Target, a DUF6894 domain-containing protein from Sphingomonadales: MARFYFHIFNDETTIDEEGQELPDLAAAREAAVEAARELVCESVKKGHLNLDHRIEITGEGNARLMTVTFREAFTLTG

Starting binder, a nanobody numbered sequentially along its chain: QVQLQESGGGLVQAGGSLKLSCTASGLTLRITYLGWFRQIARKKREFVASIYIRGGYTNYLDSVKGRFIISRDDAKNTLYLQMNSLKPEDTAVYYCAAVGFRLIGNTLHFYDYWGQGTQVTVSS

A model of the two together, with the target as the first chain:
Amino acid sequence: MARFYFHIFNDETTIDEEGQELPDLAAAREAAVEAARELVCESVKKGHLNLDHRIEITGEGNARLMTVTFREAFTLTG
Amino acid sequence: QVQLQESGGGLVQAGGSLKLSCTASGLTLRITYLGWFRQIARKKREFVASIYIRGGYTNYLDSVKGRFIISRDDAKNTLYLQMNSLKPEDTAVYYCAAVGFRLIGNTLHFYDYWGQGTQVTVSS
């Protein structure tokens, strides 16, 4: 168990000061991927999408652990 | 609305085995993982094992690795914990847990769901 923080960088910058206890980084990544998909959906509804927008996962002491970009959260085809 | 119900606890001699079950209903949030926690008397609840919804990857408390096996049966909506080579220090109330989240505004909000617990007692 460790505490993970989810900072969202889209048209806004939202710093997570609360965090969440999760078993490991893989759990945090799964949550971030699902959240990124929802944010992508909301952006598309507004008529735009920036695939370089991202969620950054940090640990205790603001240790940078992982970045999940909107691009990597889903598959584009066509 | 969300209900988690454990079963399979009991009294067992050291070196023995038990298999815990947890049935889940009413889960409507996006779930990141399902897991088992335990509470030894007068101590904080501690993580035991987890299994992730997407990849099926598992994680274990170091002291139970190689002895405990978490698994799930999606058709039965049931989570399992096979506990082998039980030791007296494994005596605890075991809780089934689910962790989900919602995105509200531009912030992730996490929700923890817990069963009521099942007692496991390992005698010397």

The site centres on a target helix running through Ala26 to Leu39, where alanines alternate with exposed glutamates. Beside it lie strand residues Phe6, Ile8, Gln20 and Leu22, and loops bearing Asn10 to Thr14, Pro23 and Asp24. Every structure and binding effect described here is a computed prediction, not a measurement. Each variant is built on and compared with the reference, the best design so far.

Changing tyrosine 52 to isoleucine in CDR2 and leucine 108 to isoleucine in CDR3 is predicted to be beneficial. Position 52 gives up a hydrogen bond to the target's Asp24, keeps Ala26 and Ala27, and adds packing against Glu30. Position 108 trades the target's Ala31 for Ile8 while holding Phe6 and Ala35. Branched aliphatic groups plausibly suit these nonpolar surfaces, though neither change is tested alone. Both enter the reference.

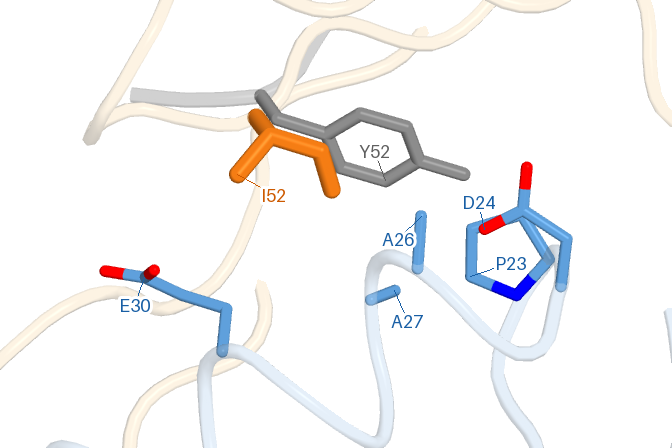
Tyrosine 52 to isoleucine near target Asp24, Ala26, Ala27 and Glu30, with the old side chain gray, the new one orange and target residues blue. These views use one predicted model apiece and draw its polar contacts as dashes; a bond that most other predictions lack is treated as absent in the text.

With tyrosine 33 to arginine in CDR1 and tyrosine 57 to threonine in CDR2, predicted affinity decreases sharply. Arg33 leaves the target's Leu22 and Pro23 for Ala27, and Thr57 loses Ala26. The binder's Arg30 also loses its salt bridge to Glu34. The two rings probably cover nonpolar surface that these replacements cannot, so both tyrosines stay.

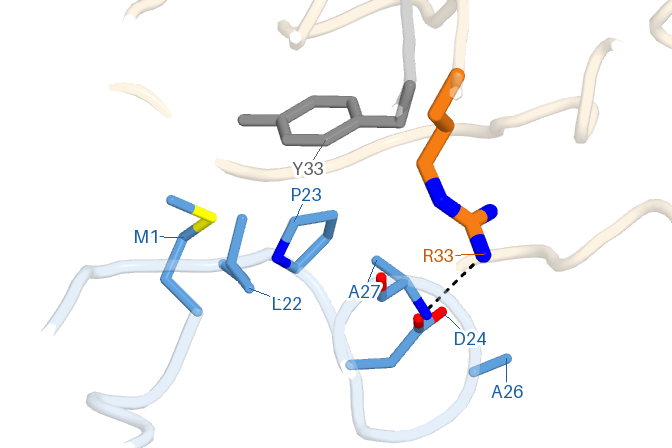
Tyrosine 33 to arginine, with target Leu22, Pro23 and Ala27.

Asparagine 106 to phenylalanine, in CDR3, is predicted to be strongly deleterious. The asparagine hydrogen-bonds to the target's Asn10 and Thr14. Phenylalanine packs against Asn10 and Leu39 but retains only a backbone bond to Thr14. This single change suggests that the polar loop needs hydrogen-bonding partners more than added hydrophobic surface.

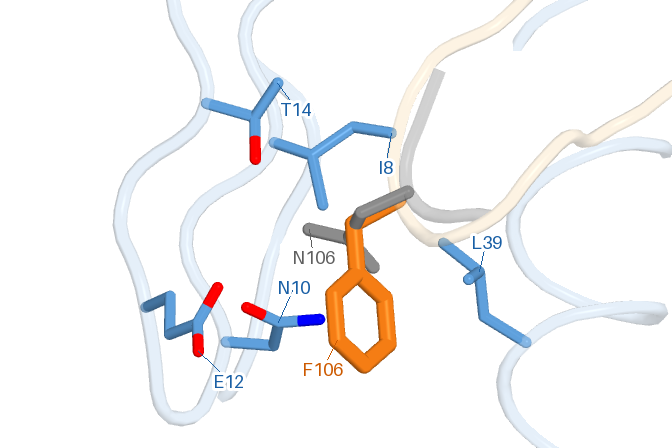
Asparagine 106 to phenylalanine, with target Asn10, Glu12, Thr14 and Leu39.

A variant with tyrosine 57 to leucine and asparagine 59 to tyrosine, both in CDR2, is predicted to bind much more weakly. Leu57 no longer rests on the target's Ala26. Tyr59 spreads over Pro23, Asp24, Ala26 and Ala27 but forfeits the hydrogen bond to Asp24. Broader packing at 59 apparently cannot offset these losses.

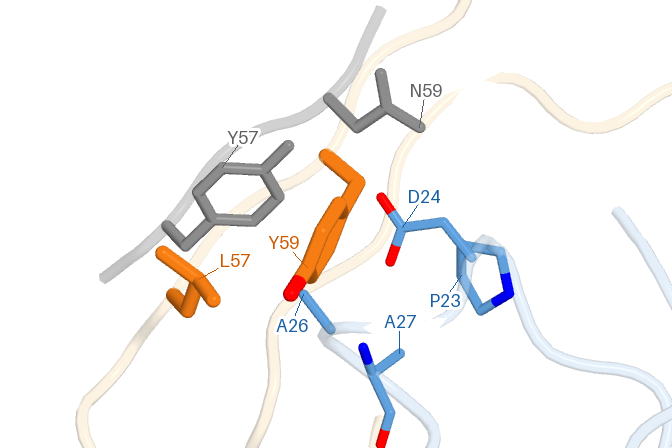
Asparagine 59 to tyrosine and tyrosine 57 to leucine, with target Pro23, Asp24, Ala26 and Ala27.

Arginine 30 to glutamine in CDR1, together with leucine 103 to histidine in CDR3, greatly lowers predicted affinity. In the reference, Arg30 pairs with the target's Glu34 and Glu38, and Leu103 lies against Glu38 and Leu39. The variant cannot be placed reliably on the target, so its contacts are unknown and the cause is uncertain.

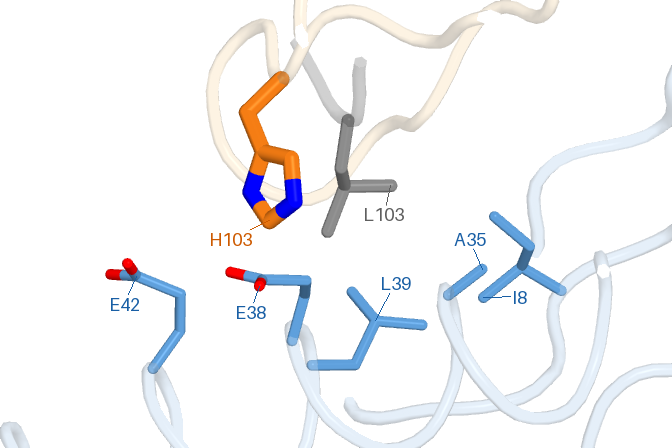
Leucine 103 to histidine, with target Ala35, Glu38 and Leu39.

When CDR3 takes phenylalanine 101 to valine and leucine 103 to valine, predicted affinity increases. Val101 keeps the target's Glu34 and exchanges Ala35 for Ala31. Val103 picks up Ala35, retains Glu38 and Leu39, and gains a backbone hydrogen bond to Glu38. Elsewhere, the binder's Asn59 gains a bond to the Pro23 backbone and Phe110 reaches Leu22. Smaller side chains may let the loop settle closer to the helix. The pair is carried forward.

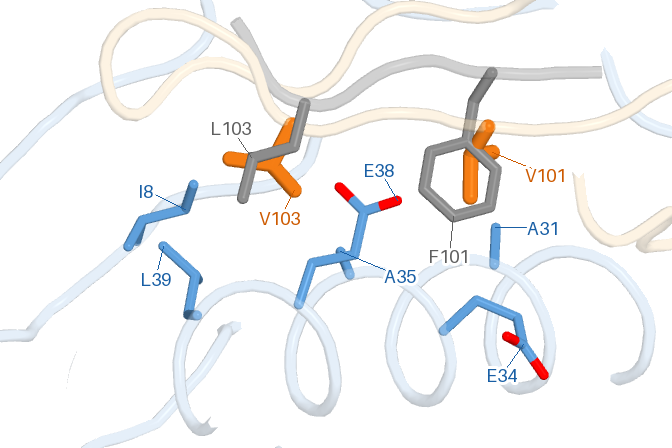
Leucine 103 to valine and phenylalanine 101 to valine, with target Ala31, Glu34, Ala35, Glu38 and Leu39.

Serine 50 to threonine in CDR2 and isoleucine 108 to alanine are together predicted to be highly deleterious. Thr50 meets the target's Pro23 just as serine does. Ala108, however, loses Phe6 and only grazes Ile8 and Ala35. An underfilled hollow between strand and helix is the likelier explanation.

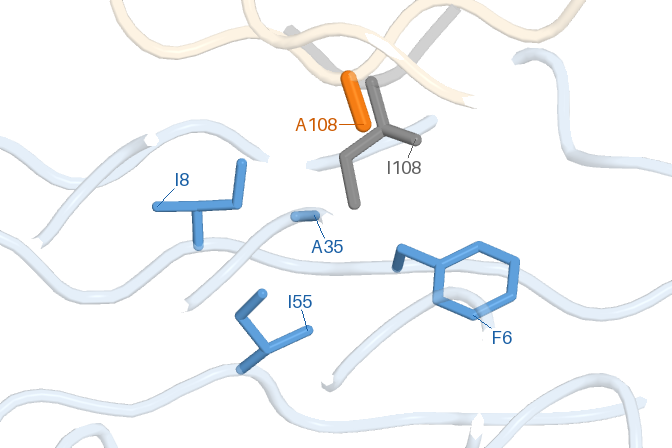
Isoleucine 108 to alanine, with target Phe6, Ile8, Ala35 and Ile55.

Predicted affinity falls steeply with arginine 54 to leucine in CDR2 and phenylalanine 110 to methionine in CDR3. Leu54 still touches the target's Glu30 but cannot form the salt bridge. Met110 keeps Phe6, Gln20 and Ala31 while losing Leu22. Either the missing charge or the missing ring could be responsible.

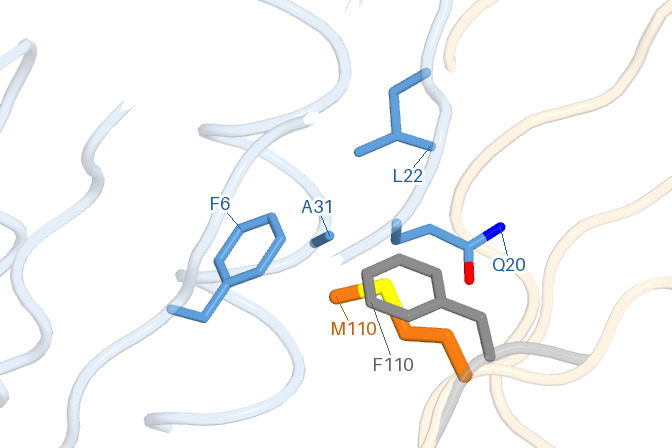
Phenylalanine 110 to methionine, with target Phe6, Gln20, Leu22 and Ala31.

At the same positions, arginine 54 to glutamine and phenylalanine 110 to valine are predicted to weaken binding. Gln54 replaces the salt bridge with a hydrogen bond to the target's Arg37, formerly an uncomfortably close like charge. Val110 touches the same residues as phenylalanine, but framework Phe47 loses the target's Met1 and Pro23. The milder penalty may reflect these better-preserved local contacts.

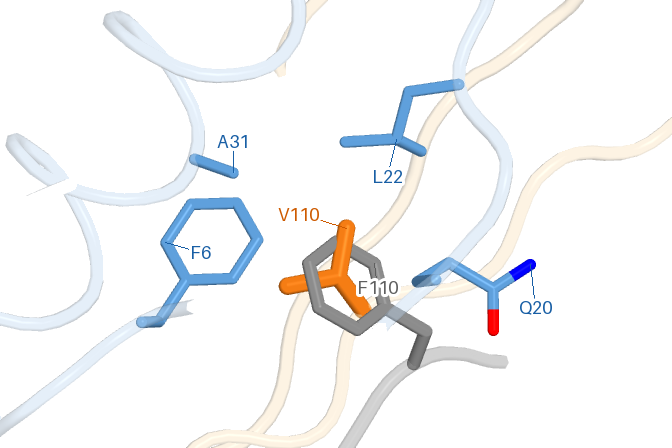
Phenylalanine 110 to valine, with target Phe6, Gln20, Leu22 and Ala31.

The variant combining threonine 32 to tryptophan in CDR1 with phenylalanine 110 to valine is predicted to bind far more weakly. Trp32 extends beyond the target's Glu30 and Ala31 to Ala27 and Glu34, while Val110 now retains only Gln20. The bulky indole may shift the binder so that a short side chain at 110 no longer reaches its other partners.

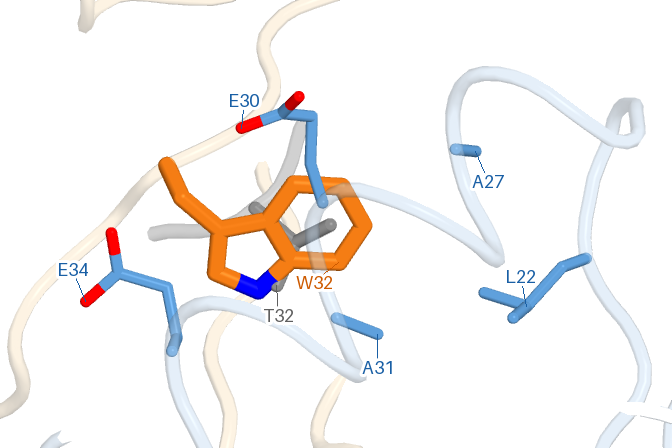
Threonine 32 to tryptophan, with target Ala27, Glu30, Ala31 and Glu34.

Tyrosine 33 to aspartate with phenylalanine 110 to alanine brings a large decrease in predicted affinity. No dependable pose emerges, so any explanation is tentative. The changes remove the rings covering the target's Pro23 and its Phe6–Leu22 patch, and bring negative charge to an already acidic surface.

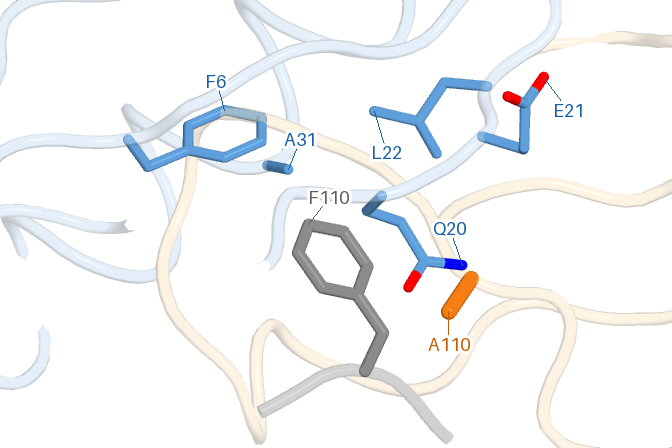
Phenylalanine 110 to alanine, laid onto the reference pose, with target Phe6, Gln20, Leu22 and Ala31.

Threonine 32 to valine plus valine 103 to proline is predicted to be deleterious. Val32 adds the target's Ala27 to its contacts. Pro103 preserves the packing on Ala35, Glu38 and Leu39 but loses the backbone hydrogen bond to Glu38. Proline has no amide hydrogen and constrains the loop, which may account for the decline.

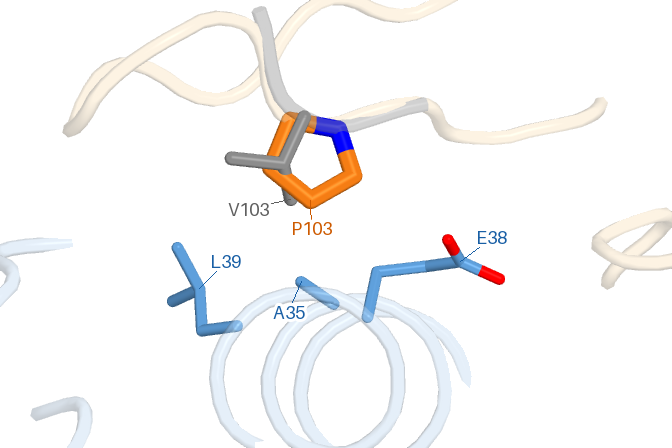
Valine 103 to proline, with target Ala35, Glu38 and Leu39.

On its own, threonine 32 to tyrosine is predicted to be neutral. The ring covers more of the target helix and hydrogen-bonds to the Ala27 backbone, but the binder's Ser50 and Asn59 lose their hold on Pro23. Gains and losses seem to cancel, and the reference stands.

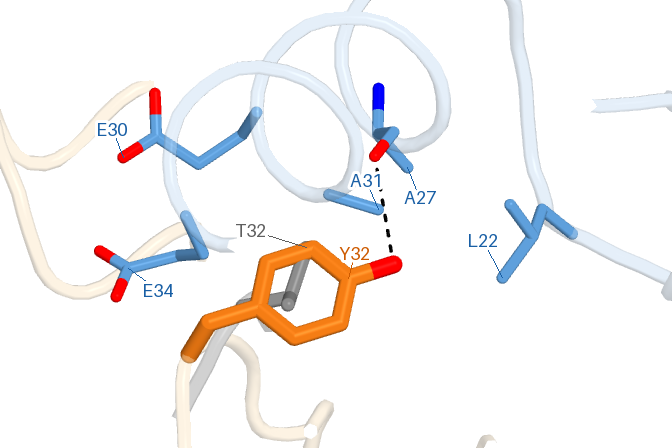
Threonine 32 to tyrosine, with target Ala27, Glu30, Ala31 and Glu34.

With tyrosine 33 to tryptophan and asparagine 59 to tyrosine, the binder is predicted to bind more weakly. Trp33 finds no partner beyond the target's Pro23. Tyr59 packs on Pro23 and Asp24 but loses the hydrogen bonds to both. As in the earlier Tyr59 variant, a ring appears to be a poor substitute for the amide.

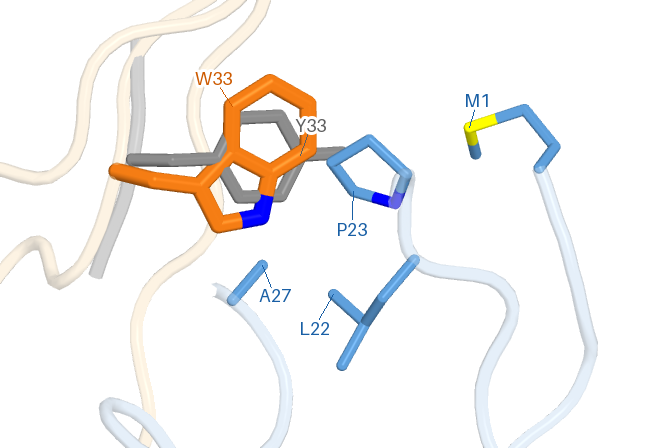
Tyrosine 33 to tryptophan, with target Leu22, Pro23 and Ala27.

Arginine 30 to isoleucine and isoleucine 108 to tyrosine reduce predicted affinity severely. Ile30 touches the target's Glu34 without a salt bridge. Tyr108 keeps Phe6, Ile8 and Ala35 and even bonds to the Phe6 backbone. The contacts do not readily explain so large a loss, though the ring may crowd the hollow.

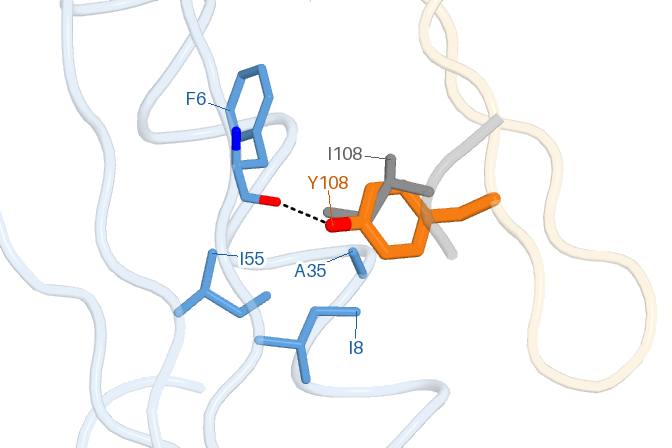
Isoleucine 108 to tyrosine, with target Phe6, Ile8, Ala35 and Ile55.

The single change threonine 32 to leucine is predicted to tighten binding. Leucine meets the same target residues, Glu30 and Ala31, so no new partner explains the gain. It may cover this stretch of helix more fully than threonine without the bulk of a ring. Leu32 joins the reference.

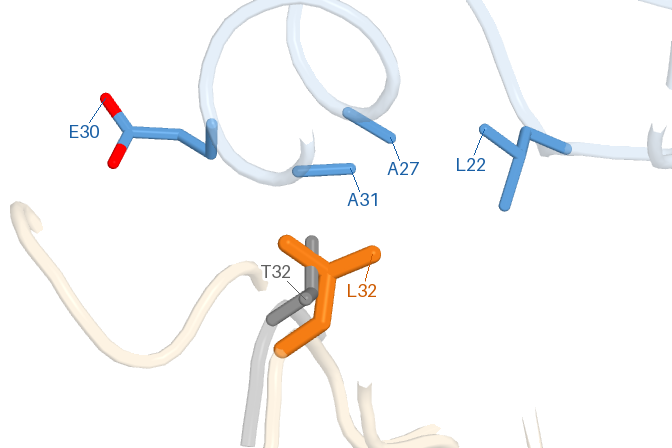
Threonine 32 to leucine, with target Ala27, Glu30 and Ala31.

Arginine 30 to asparagine leaves predicted affinity essentially unchanged. The salt bridges to the target's Glu34 and Glu38 disappear, and asparagine merely brushes Glu38. Exposed ion pairs often yield little because water competes for both charges. This suggests, without proving it, that His103 and Tyr108 caused the earlier losses involving position 30. The reference keeps arginine.

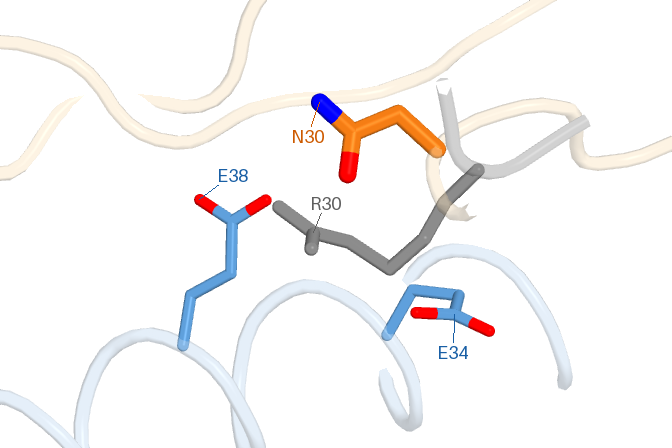
Arginine 30 to asparagine, with target Glu34 and Glu38.

Leucine 32 to phenylalanine with tyrosine 57 to glutamine is predicted to be deleterious. Phe32 contacts the same target residues as leucine, while Gln57 scarcely reaches Ala26. The binder's Ser50 and Asn59 again disengage from Pro23. Extra bulk at 32, the lost ring at 57, or both may be the cause.

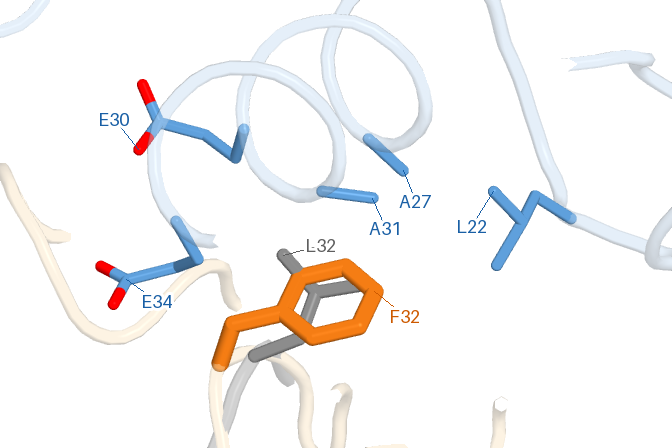
Leucine 32 to phenylalanine, with target Ala27, Glu30, Ala31 and Glu34.

The best design overall carries Leu32, Ile52, Val101, Val103 and Ile108. It has a confidently modelled interface and is predicted to bind much more tightly than the starting nanobody.

Its sequence: QVQLQESGGGLVQAGGSLKLSCTASGLTLRILYLGWFRQIARKKREFVASIIIRGGYTNYLDSVKGRFIISRDDAKNTLYLQMNSLKPEDTAVYYCAAVGVRVIGNTIHFYDYWGQGTQVTVSS

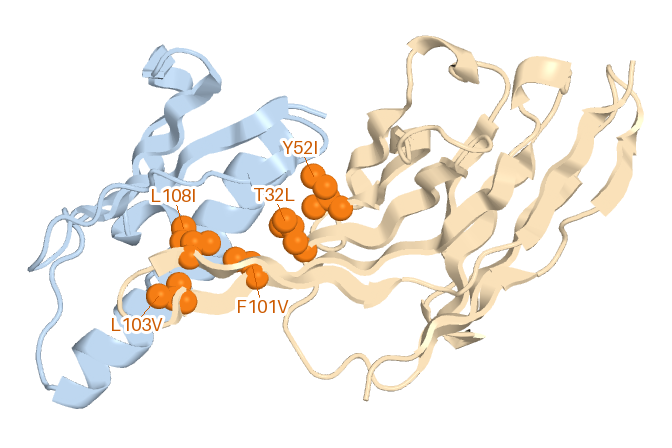
The final complex, with the target pale blue, the binder pale orange and side chains that differ from the start shown as orange spheres.

Against this target, the predictions favor small to medium aliphatic side chains along the helix: leucine at binder position 32, isoleucine at 52, and valines at 101 and 103, the latter with its backbone free to bond to the target's Glu38. They favor Ile108 and Phe110 over the target's nonpolar patch around Phe6, and tyrosines 33 and 57 over its Pro23 and Ala26. At the polar edges, they favor Asn106 facing the target's Asn10 and Thr14, and Asn59 facing Pro23 and Asp24. The binder's Arg54 seems worth keeping, whereas the salt bridges of Arg30 appear dispensable.

The predictions disfavor rings in place of either asparagine, alanine or tyrosine at 108, histidine or proline at 103, charge at 33, and smaller residues at 57 or 110. Most of these were tested only in pairs, so the firmest evidence concerns Leu32, Asn106 and the tolerance of asparagine at position 30.